Nanobody mutations against pantoate--beta-alanine ligase

The target was pantoate--beta-alanine ligase from unclassified Verrucomicrobiota, possibly a single domain of it.

Target sequence: MVLHKALLAAANASEKSARDIVDLARKMIGAAPLAQIDYVELVDAETLQPVEMVRPNSLLALAVFFGKTRLIDNILLA

Starting nanobody, numbered sequentially like the target: QVQLAETGGGLVQPGGARTLSCAASESISSMLSIGWYRQAPGKPRELVAEINLGRKLTYGDSLKGRFTISRDNAANTVNLQMNNLAPEDTALYYCNAIVPRRRGRQQYWGQGTQVTVSS

Predicted starting complex, target first:
């Protein structure tokens, strides 16, 4: 639930920089009990390399541990 | 329709080493994650090692630094080097991949390869 909520918030945000989008997602996930973030990154959907600003085919990807459970999710941004 | 094929399992003595290989039918460089999970009888499946975003390595807590994951882009394989094997490492080892799609993601599993550590 919290991962999907964080992804949707980032997708609907007016921010264009990767830093601001990633920080938003990290803050929302960090408020969840037991969450231990492995990564949150904005990347190009084809190359999976970091991008600094939202652009067509940008992917926000994350992985989080909740205790021993590992969850990986993503959302395509514009 | 990603297919994952594991090889390299078998019987090994305690203290021994073994390399598992996972061949993928699509490019591993485009996968959110690809790696290895294992399941011993009567236990839940657990993370062993994983490559995320083609570059980020994550290992399960129980490995004590004995396992190394790597990829071979030319062969399109992800390999797991297992060292100093112990009976507790006996399990069915599965290759797992998560691929981004336009609407979410898809997860794929191989059929697994058995590693058995016994004297």
């Amino acid at each position: 639930m919290v991962l999907h909520k964080a992804l949707l918030a980032a997708a609907n945000a007016s921010e264009k920089s990767a830093r601001d989008i990633v920080d938003l997602a990290r803050k929302m996930i960090g408020a969840a009990p037991l969450a231990q973030i492995d990564y949150v990154e904005l990347v190009d959907a084809e190359t999976l390399q970091p991008v600094e600003m939202v652009r067509p085919n940008s992917l926000l990807a994350l992985a989080v541990f909740f205790g021993k459970t590992r969850l990986i999710d993503n959302i395509l941004l514009a | 329709q990603v297919q994952l094929a594991e090889t390299g399992g078998g019987l090994v003595q305690p203290g021994g080493a073994r390399t598992l290989s996972c061949a993928a039918s699509e490019s591993i460089s485009s996968m959110l994650s690809i790696g290895w999970y294992r399941q011993a009888p009567g236990k839940p499946r657990e993370l062993v090692a994983e490559i995320n975003l083609g570059r980020k390595l994550t290992y399960g807590d129980s490995l004590k630094g004995r396992f190394t994951i790597s990829r071979d882009n030319a062969a399109n394989t992800v390999n797991l080097q297992m060292n100093n094997l112990a009976p507790e490492d006996t399990a069915l080892y599965y290759c797992n991949a998560i691929v981004p799609r336009r609407r979410g993601r898809q997860q794929y599993w191989g059929q697994g390869t058995q590693v058995t550590v016994s004297s």

All structures and binding effects here came from computation, not measurement.

Mutant 1. The binder's V99, in CDR3, had no stable contact with the target. With V to T at position 99, predicted binding was better, and the mutation was kept. T99 only grazed target N74, while binder G104 lost its backbone hydrogen bond to N74 and binder R105 its salt bridge to target D73. These contacts did not explain the gain.

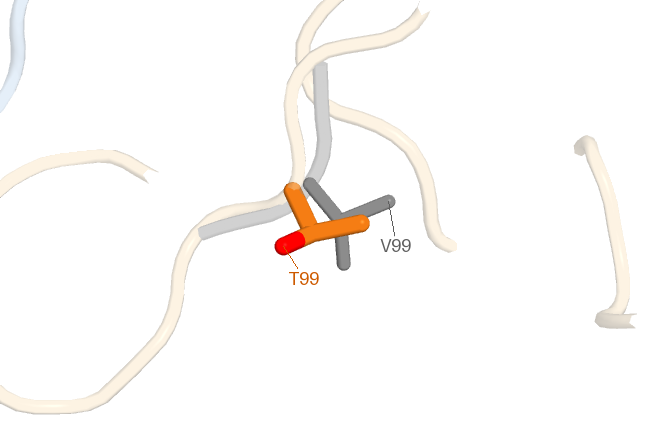
V to T at position 99, old side chain gray and new orange, with no target residue (otherwise blue) close enough to draw. These views use one predicted model apiece and draw its polar contacts as dashes; some don't hold up in repeat predictions, and the text doesn't count them.

Mutant 2. The binder's L53, in CDR2, rested against target Y39 and E41. Under L to Y at position 53, predicted affinity fell far below the best design so far. The complex could not be modelled reliably; the ring or its hydroxyl may have fitted poorly.

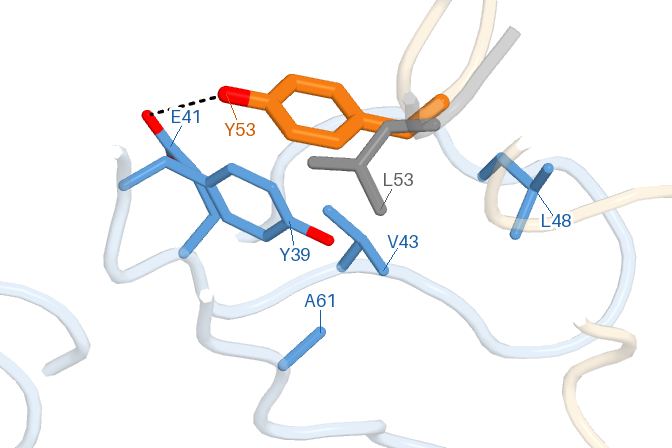
L to Y at position 53, with target Y39, E41, V43, L48 and A61.

Mutant 3. Two CDR3 mutations came together: I to V at position 98, which lay against target I72, and Q to Y at position 106, which had no lasting contact. The mutant was predicted to bind more tightly, and both were kept. V98 still met I72, and Y106 lay against and hydrogen-bonded to target D73. Binder L32 reached target A61, and the binder's T99 backbone bonded to target N74. Better seating of CDR3 may have helped, but neither mutation could be credited alone.

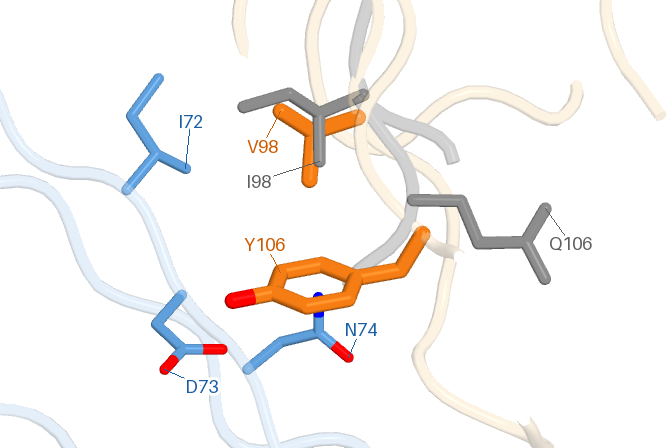
I to V at position 98 and Q to Y at position 106, with target I72, D73 and N74.

Mutant 4. The binder's E50, in CDR2, formed a salt bridge with target R70. After E to R at position 50, the binder showed a large loss in predicted affinity. No dependable binding arrangement emerged, probably because two positive charges had replaced an attractive pair.

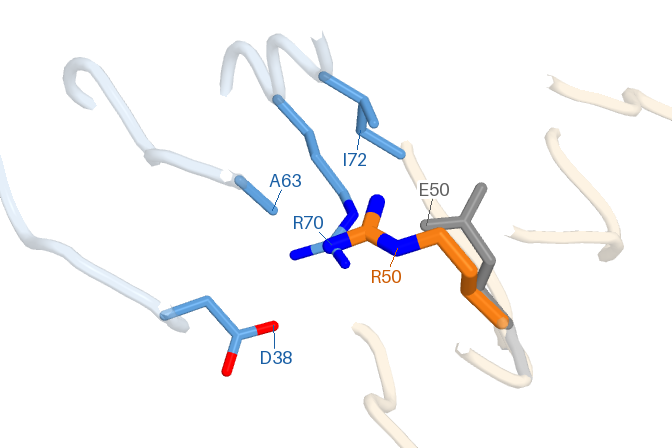
E to R at position 50, laid onto the earlier design's pose, with target D38, A63, R70 and I72.

Mutant 5. S to L at position 30, a CDR1 site without regular contact, accompanied N to A at position 52, where the CDR2 asparagine hydrogen-bonded to target Y39 and R70. The modelled interface bound far worse. L30 found no partner, and A52 touched Y39 but had no side-chain group for hydrogen bonding. Losing those bonds was a plausible cause, though the mutations were not separated.

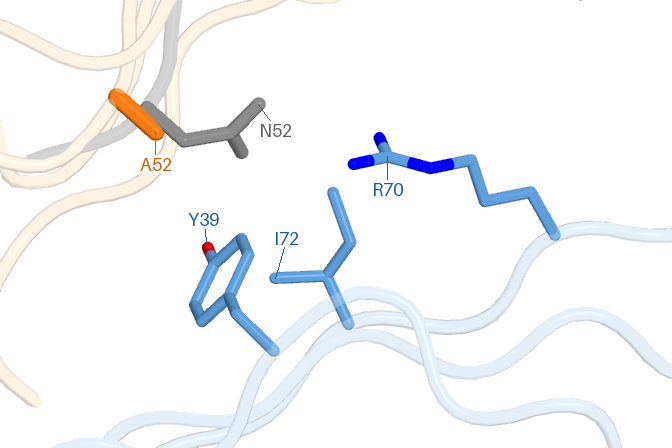
N to A at position 52, with target Y39, R70 and I72.

Mutant 6. The binder's Y106 lay against target D73 and hydrogen-bonded to it. For Y to L at position 106, the predicted effect on binding was a loss. L106 made no consistent contact here, suggesting that the longer, polar tyrosine engaged the aspartate more readily.

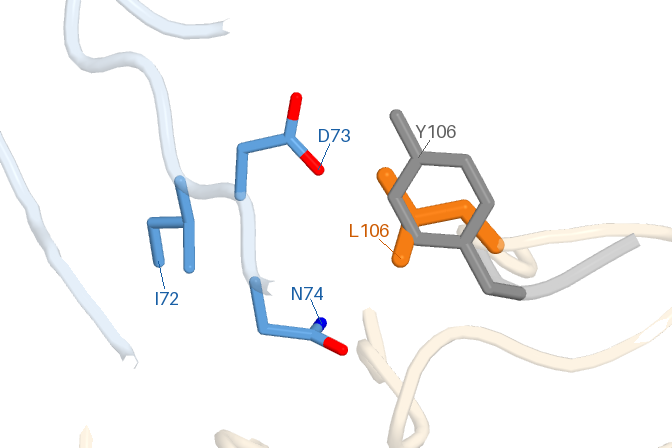
Y to L at position 106, with target I72, D73 and N74.

Mutant 7. The binder's L32, in CDR1, touched target A61 and N74. With L to Q at position 32, binding was likely to be better, and this became the best design so far. Q32 lay against target A61 and I72 and hydrogen-bonded to Y39, N74 and the backbones of L62 and D73. Its amide, both donor and acceptor, apparently satisfied polar groups that leucine could not, outweighing the loss of binder N52's bond to target R70.

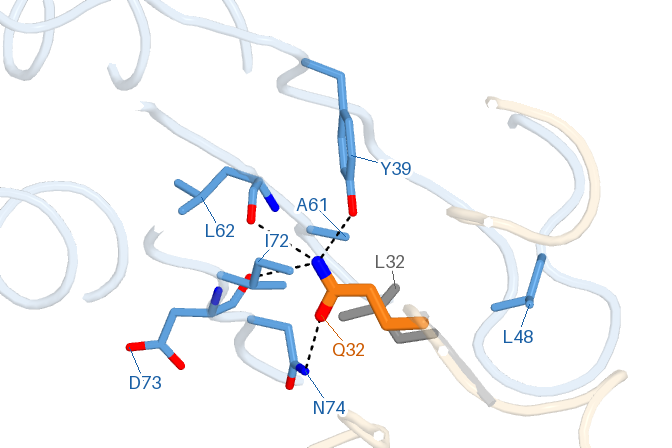
L to Q at position 32, with target Y39, L48, A61, L62, I72, D73 and N74.

Mutant 8. The binder's Q107, in CDR3, only brushed target I72. Under Q to V at position 107, predicted affinity held about steady, and the mutation was not kept. V107 lost even that contact, which had probably contributed little.

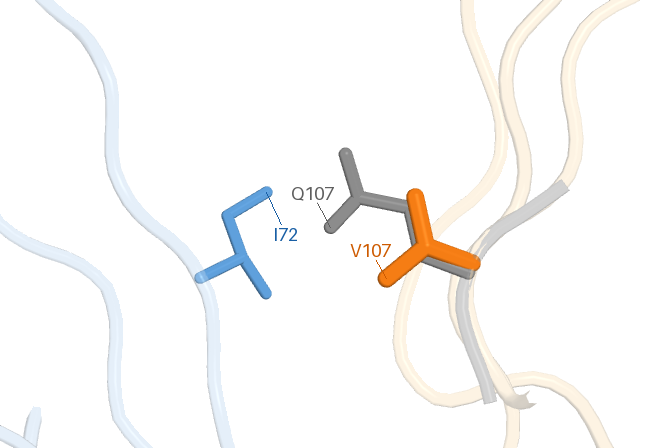
Q to V at position 107, with target I72.

Mutant 9. L to F at position 53 replaced the leucine resting on target Y39 and E41. The mutant was predicted to bind much like the best design so far, which stayed unchanged. F53 also reached target V43, L48 and A61, but binder K56 moved its salt bridge from target E41 to D38, perhaps offsetting the extra packing. Since a ring fitted, tyrosine's hydroxyl may have been the trouble in mutant 2, although that mutant had a different parent.

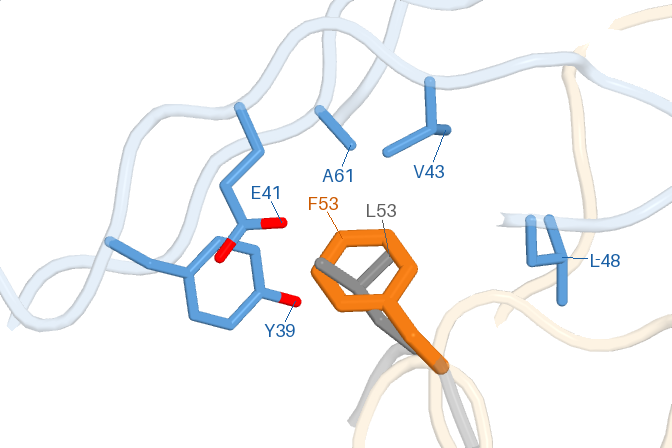
L to F at position 53, with target Y39, E41, V43, L48 and A61.

Mutant 10. The binder's S33, in CDR1, made glancing contact with target I72. After S to L at position 33, the binder showed a loss in predicted affinity. L33 pressed against I72, but binder Y37, L47 and T58 lost interactions with target R70, F65 and D38, respectively. The added bulk probably displaced that side of the binder.

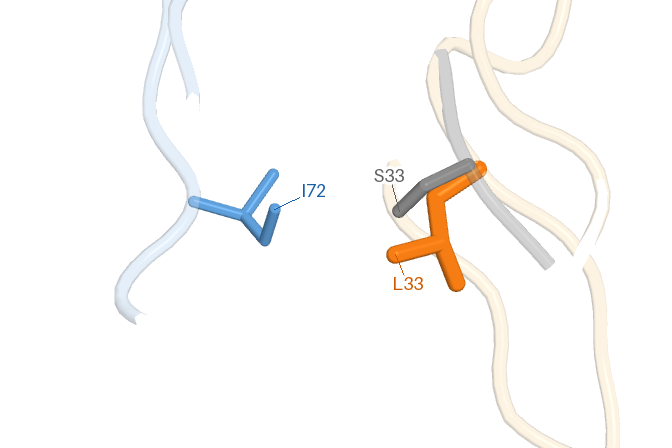
S to L at position 33, with target I72.

Mutant 11. R to H at position 102, a CDR3 residue lying against target L76, was combined with Y to L at position 106, which touched target D73. The modelled interface bound about the same, and neither was kept. Both contacts survived, and binder R103 gained a hydrogen bond to the target's A45 backbone while binder R101 lost one to that of N74. The contrast with mutant 6 suggested that leucine's cost depended on its surroundings.

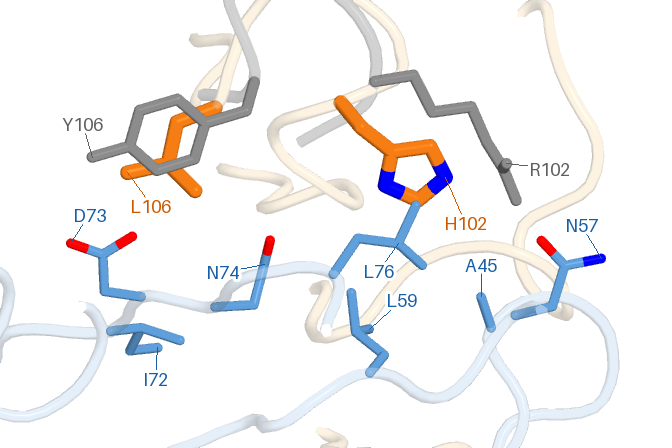
R to H at position 102 and Y to L at position 106, with target A45, N57, L59, I72, D73, N74 and L76.

Mutant 12. The binder's S29, in CDR1, skimmed target L48. For S to I at position 29, the prediction was no real difference in binding, so serine stayed. I29 made equally faint contact, probably sitting too far out to bury its hydrophobic surface.

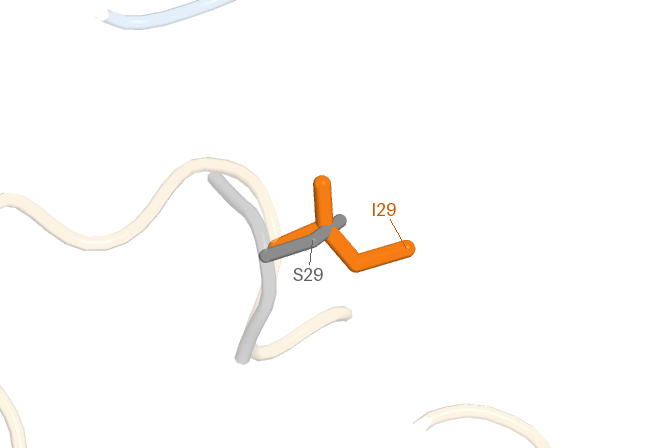
S to I at position 29, with no target residue near enough to draw.

Mutant 13. R to K at position 55 came with P to L at position 100. The CDR2 arginine had formed a salt bridge with target E41, bonded to the L48 backbone and touched P50; the CDR3 proline had rested on target L59. With both mutations, binding was likely to be poorer. L100 added contact with target A45, but K55 merely grazed target Q49. Lysine seemingly could not replace arginine's broad hydrogen-bonding head, though losing proline's rigidity may also have mattered.

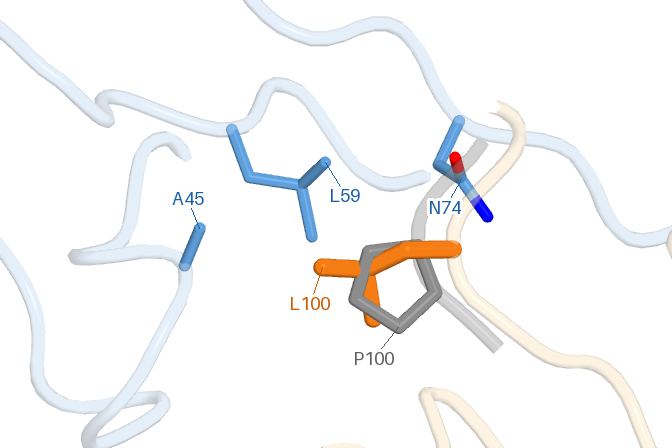
P to L at position 100, with target A45, L59 and N74.

Mutant 14. Under L to A at position 53, which shortened the side chain meeting target Y39 and E41, predicted affinity went down. A53 touched target L48 instead, binder N52 lost its bond to Y39, and binder E50 came near the like-charged target D38. Leucine's bulk probably helped hold CDR2 in place.

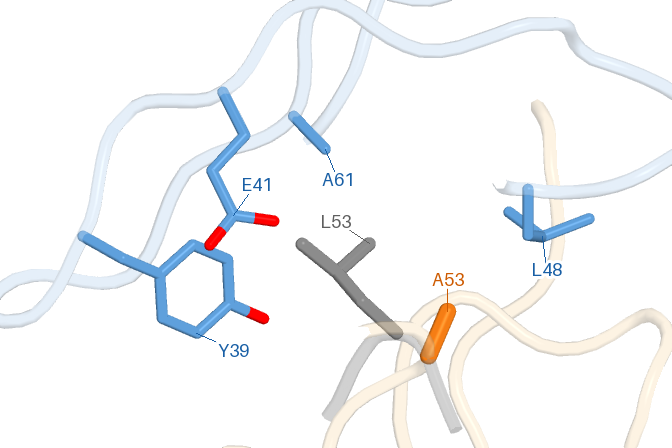
L to A at position 53, with target Y39, E41, L48 and A61.

Mutant 15. L to K at position 53, beside target Y39 and E41, accompanied R to K at position 101, where the CDR3 arginine formed a salt bridge with target D73 and hydrogen-bonded to N74. The mutant was predicted to bind far more loosely and gave no trustworthy complex. A charge on the largely hydrophobic patch at 53, the loss of arginine's bonding at 101, or both could have been responsible.

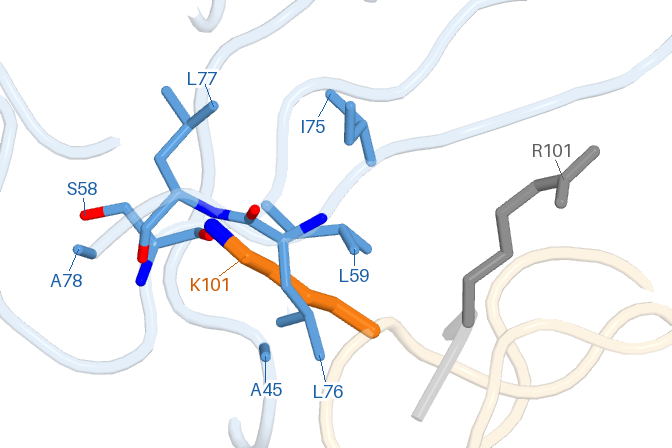
R to K at position 101, laid onto the earlier design's pose, with target A45, S58, L59, I75, L76, L77 and A78.

Mutant 16. The binder's N52 touched and hydrogen-bonded to target Y39. After N to V at position 52, predicted affinity was below the best design so far. V52 kept the contact without the bond, and binder Q32, Y37 and L47 lost packing. Together with mutant 5, this suggested that the position needed a polar group.

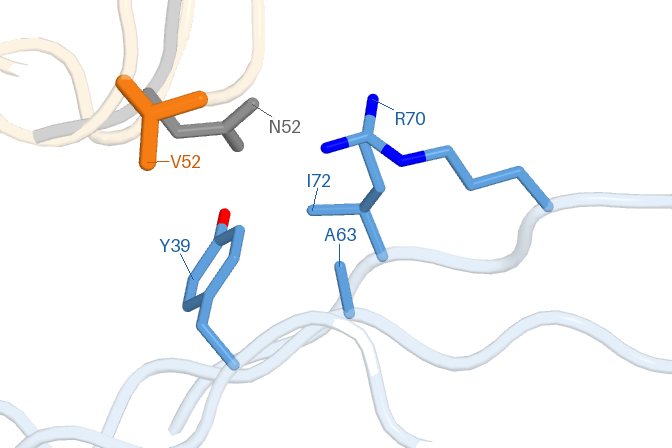
N to V at position 52, with target Y39, A63, R70 and I72.

Mutant 17. The binder's G54, in CDR2, lightly touched target L48. With G to L at position 54, the modelled interface bound worse. L54 settled against target E41 and P50, but binder R55 lost its salt bridge to E41 and binder N52 its bond to target Y39. The new side chain probably crowded its neighbours or altered the turn.

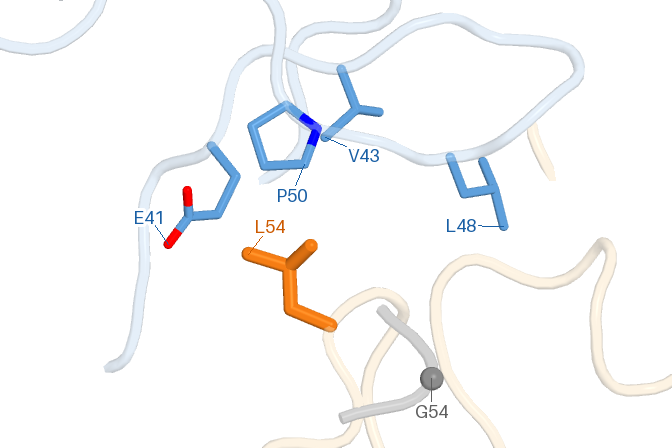
G to L at position 54, the old binder laid onto the new pose, with target E41, V43, L48 and P50.

The best design overall was mutant 7, carrying L to Q at position 32, I to V at 98, V to T at 99 and Q to Y at 106. It was predicted to bind far better than the starting nanobody, with a confidently modelled interface.

Final sequence: QVQLAETGGGLVQPGGARTLSCAASESISSMQSIGWYRQAPGKPRELVAEINLGRKLTYGDSLKGRFTISRDNAANTVNLQMNNLAPEDTALYYCNAVTPRRRGRYQYWGQGTQVTVSS

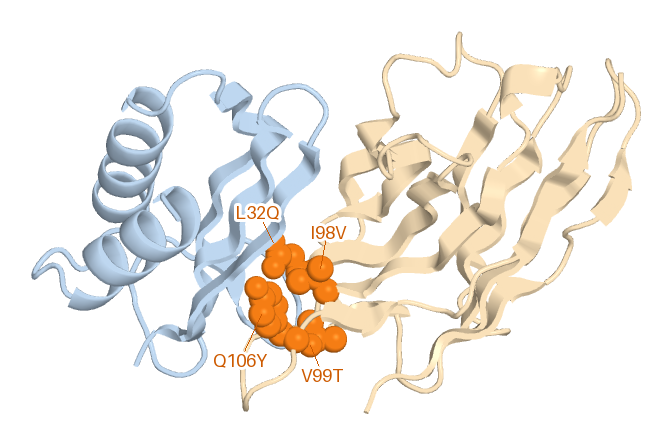
The whole final complex, target pale blue and binder pale orange, with side chains that differ from the start as orange spheres.

Against this face of the target, built mostly of strands, the predictions favored an amide at binder position 32, bonding to target Y39, N74 and nearby backbone. In CDR2 they favored an acid at 50 opposite target R70, a hydrogen-bonding residue at 52, leucine or phenylalanine at 53 and glycine at 54, with R55 and K56 paired to target E41. Binder Y37, L47 and T58 covered the target's F65 and R70 patch. In CDR3, the preferred design set V98 against target I72, P100 against L59, and T99, R101 and Y106 along D73 and N74.

The predictions disfavored a positive charge at 50, nonpolar replacements at 52, alanine or tyrosine at 53, and added bulk at 33 or 54. Lysine at 53, 55 or 101 was suspect, but was tried only alongside another mutation. Hydrophobic substitutions at the marginal positions 29 and 107 offered no predicted benefit, and extra packing tended not to pay when it disturbed existing polar contacts.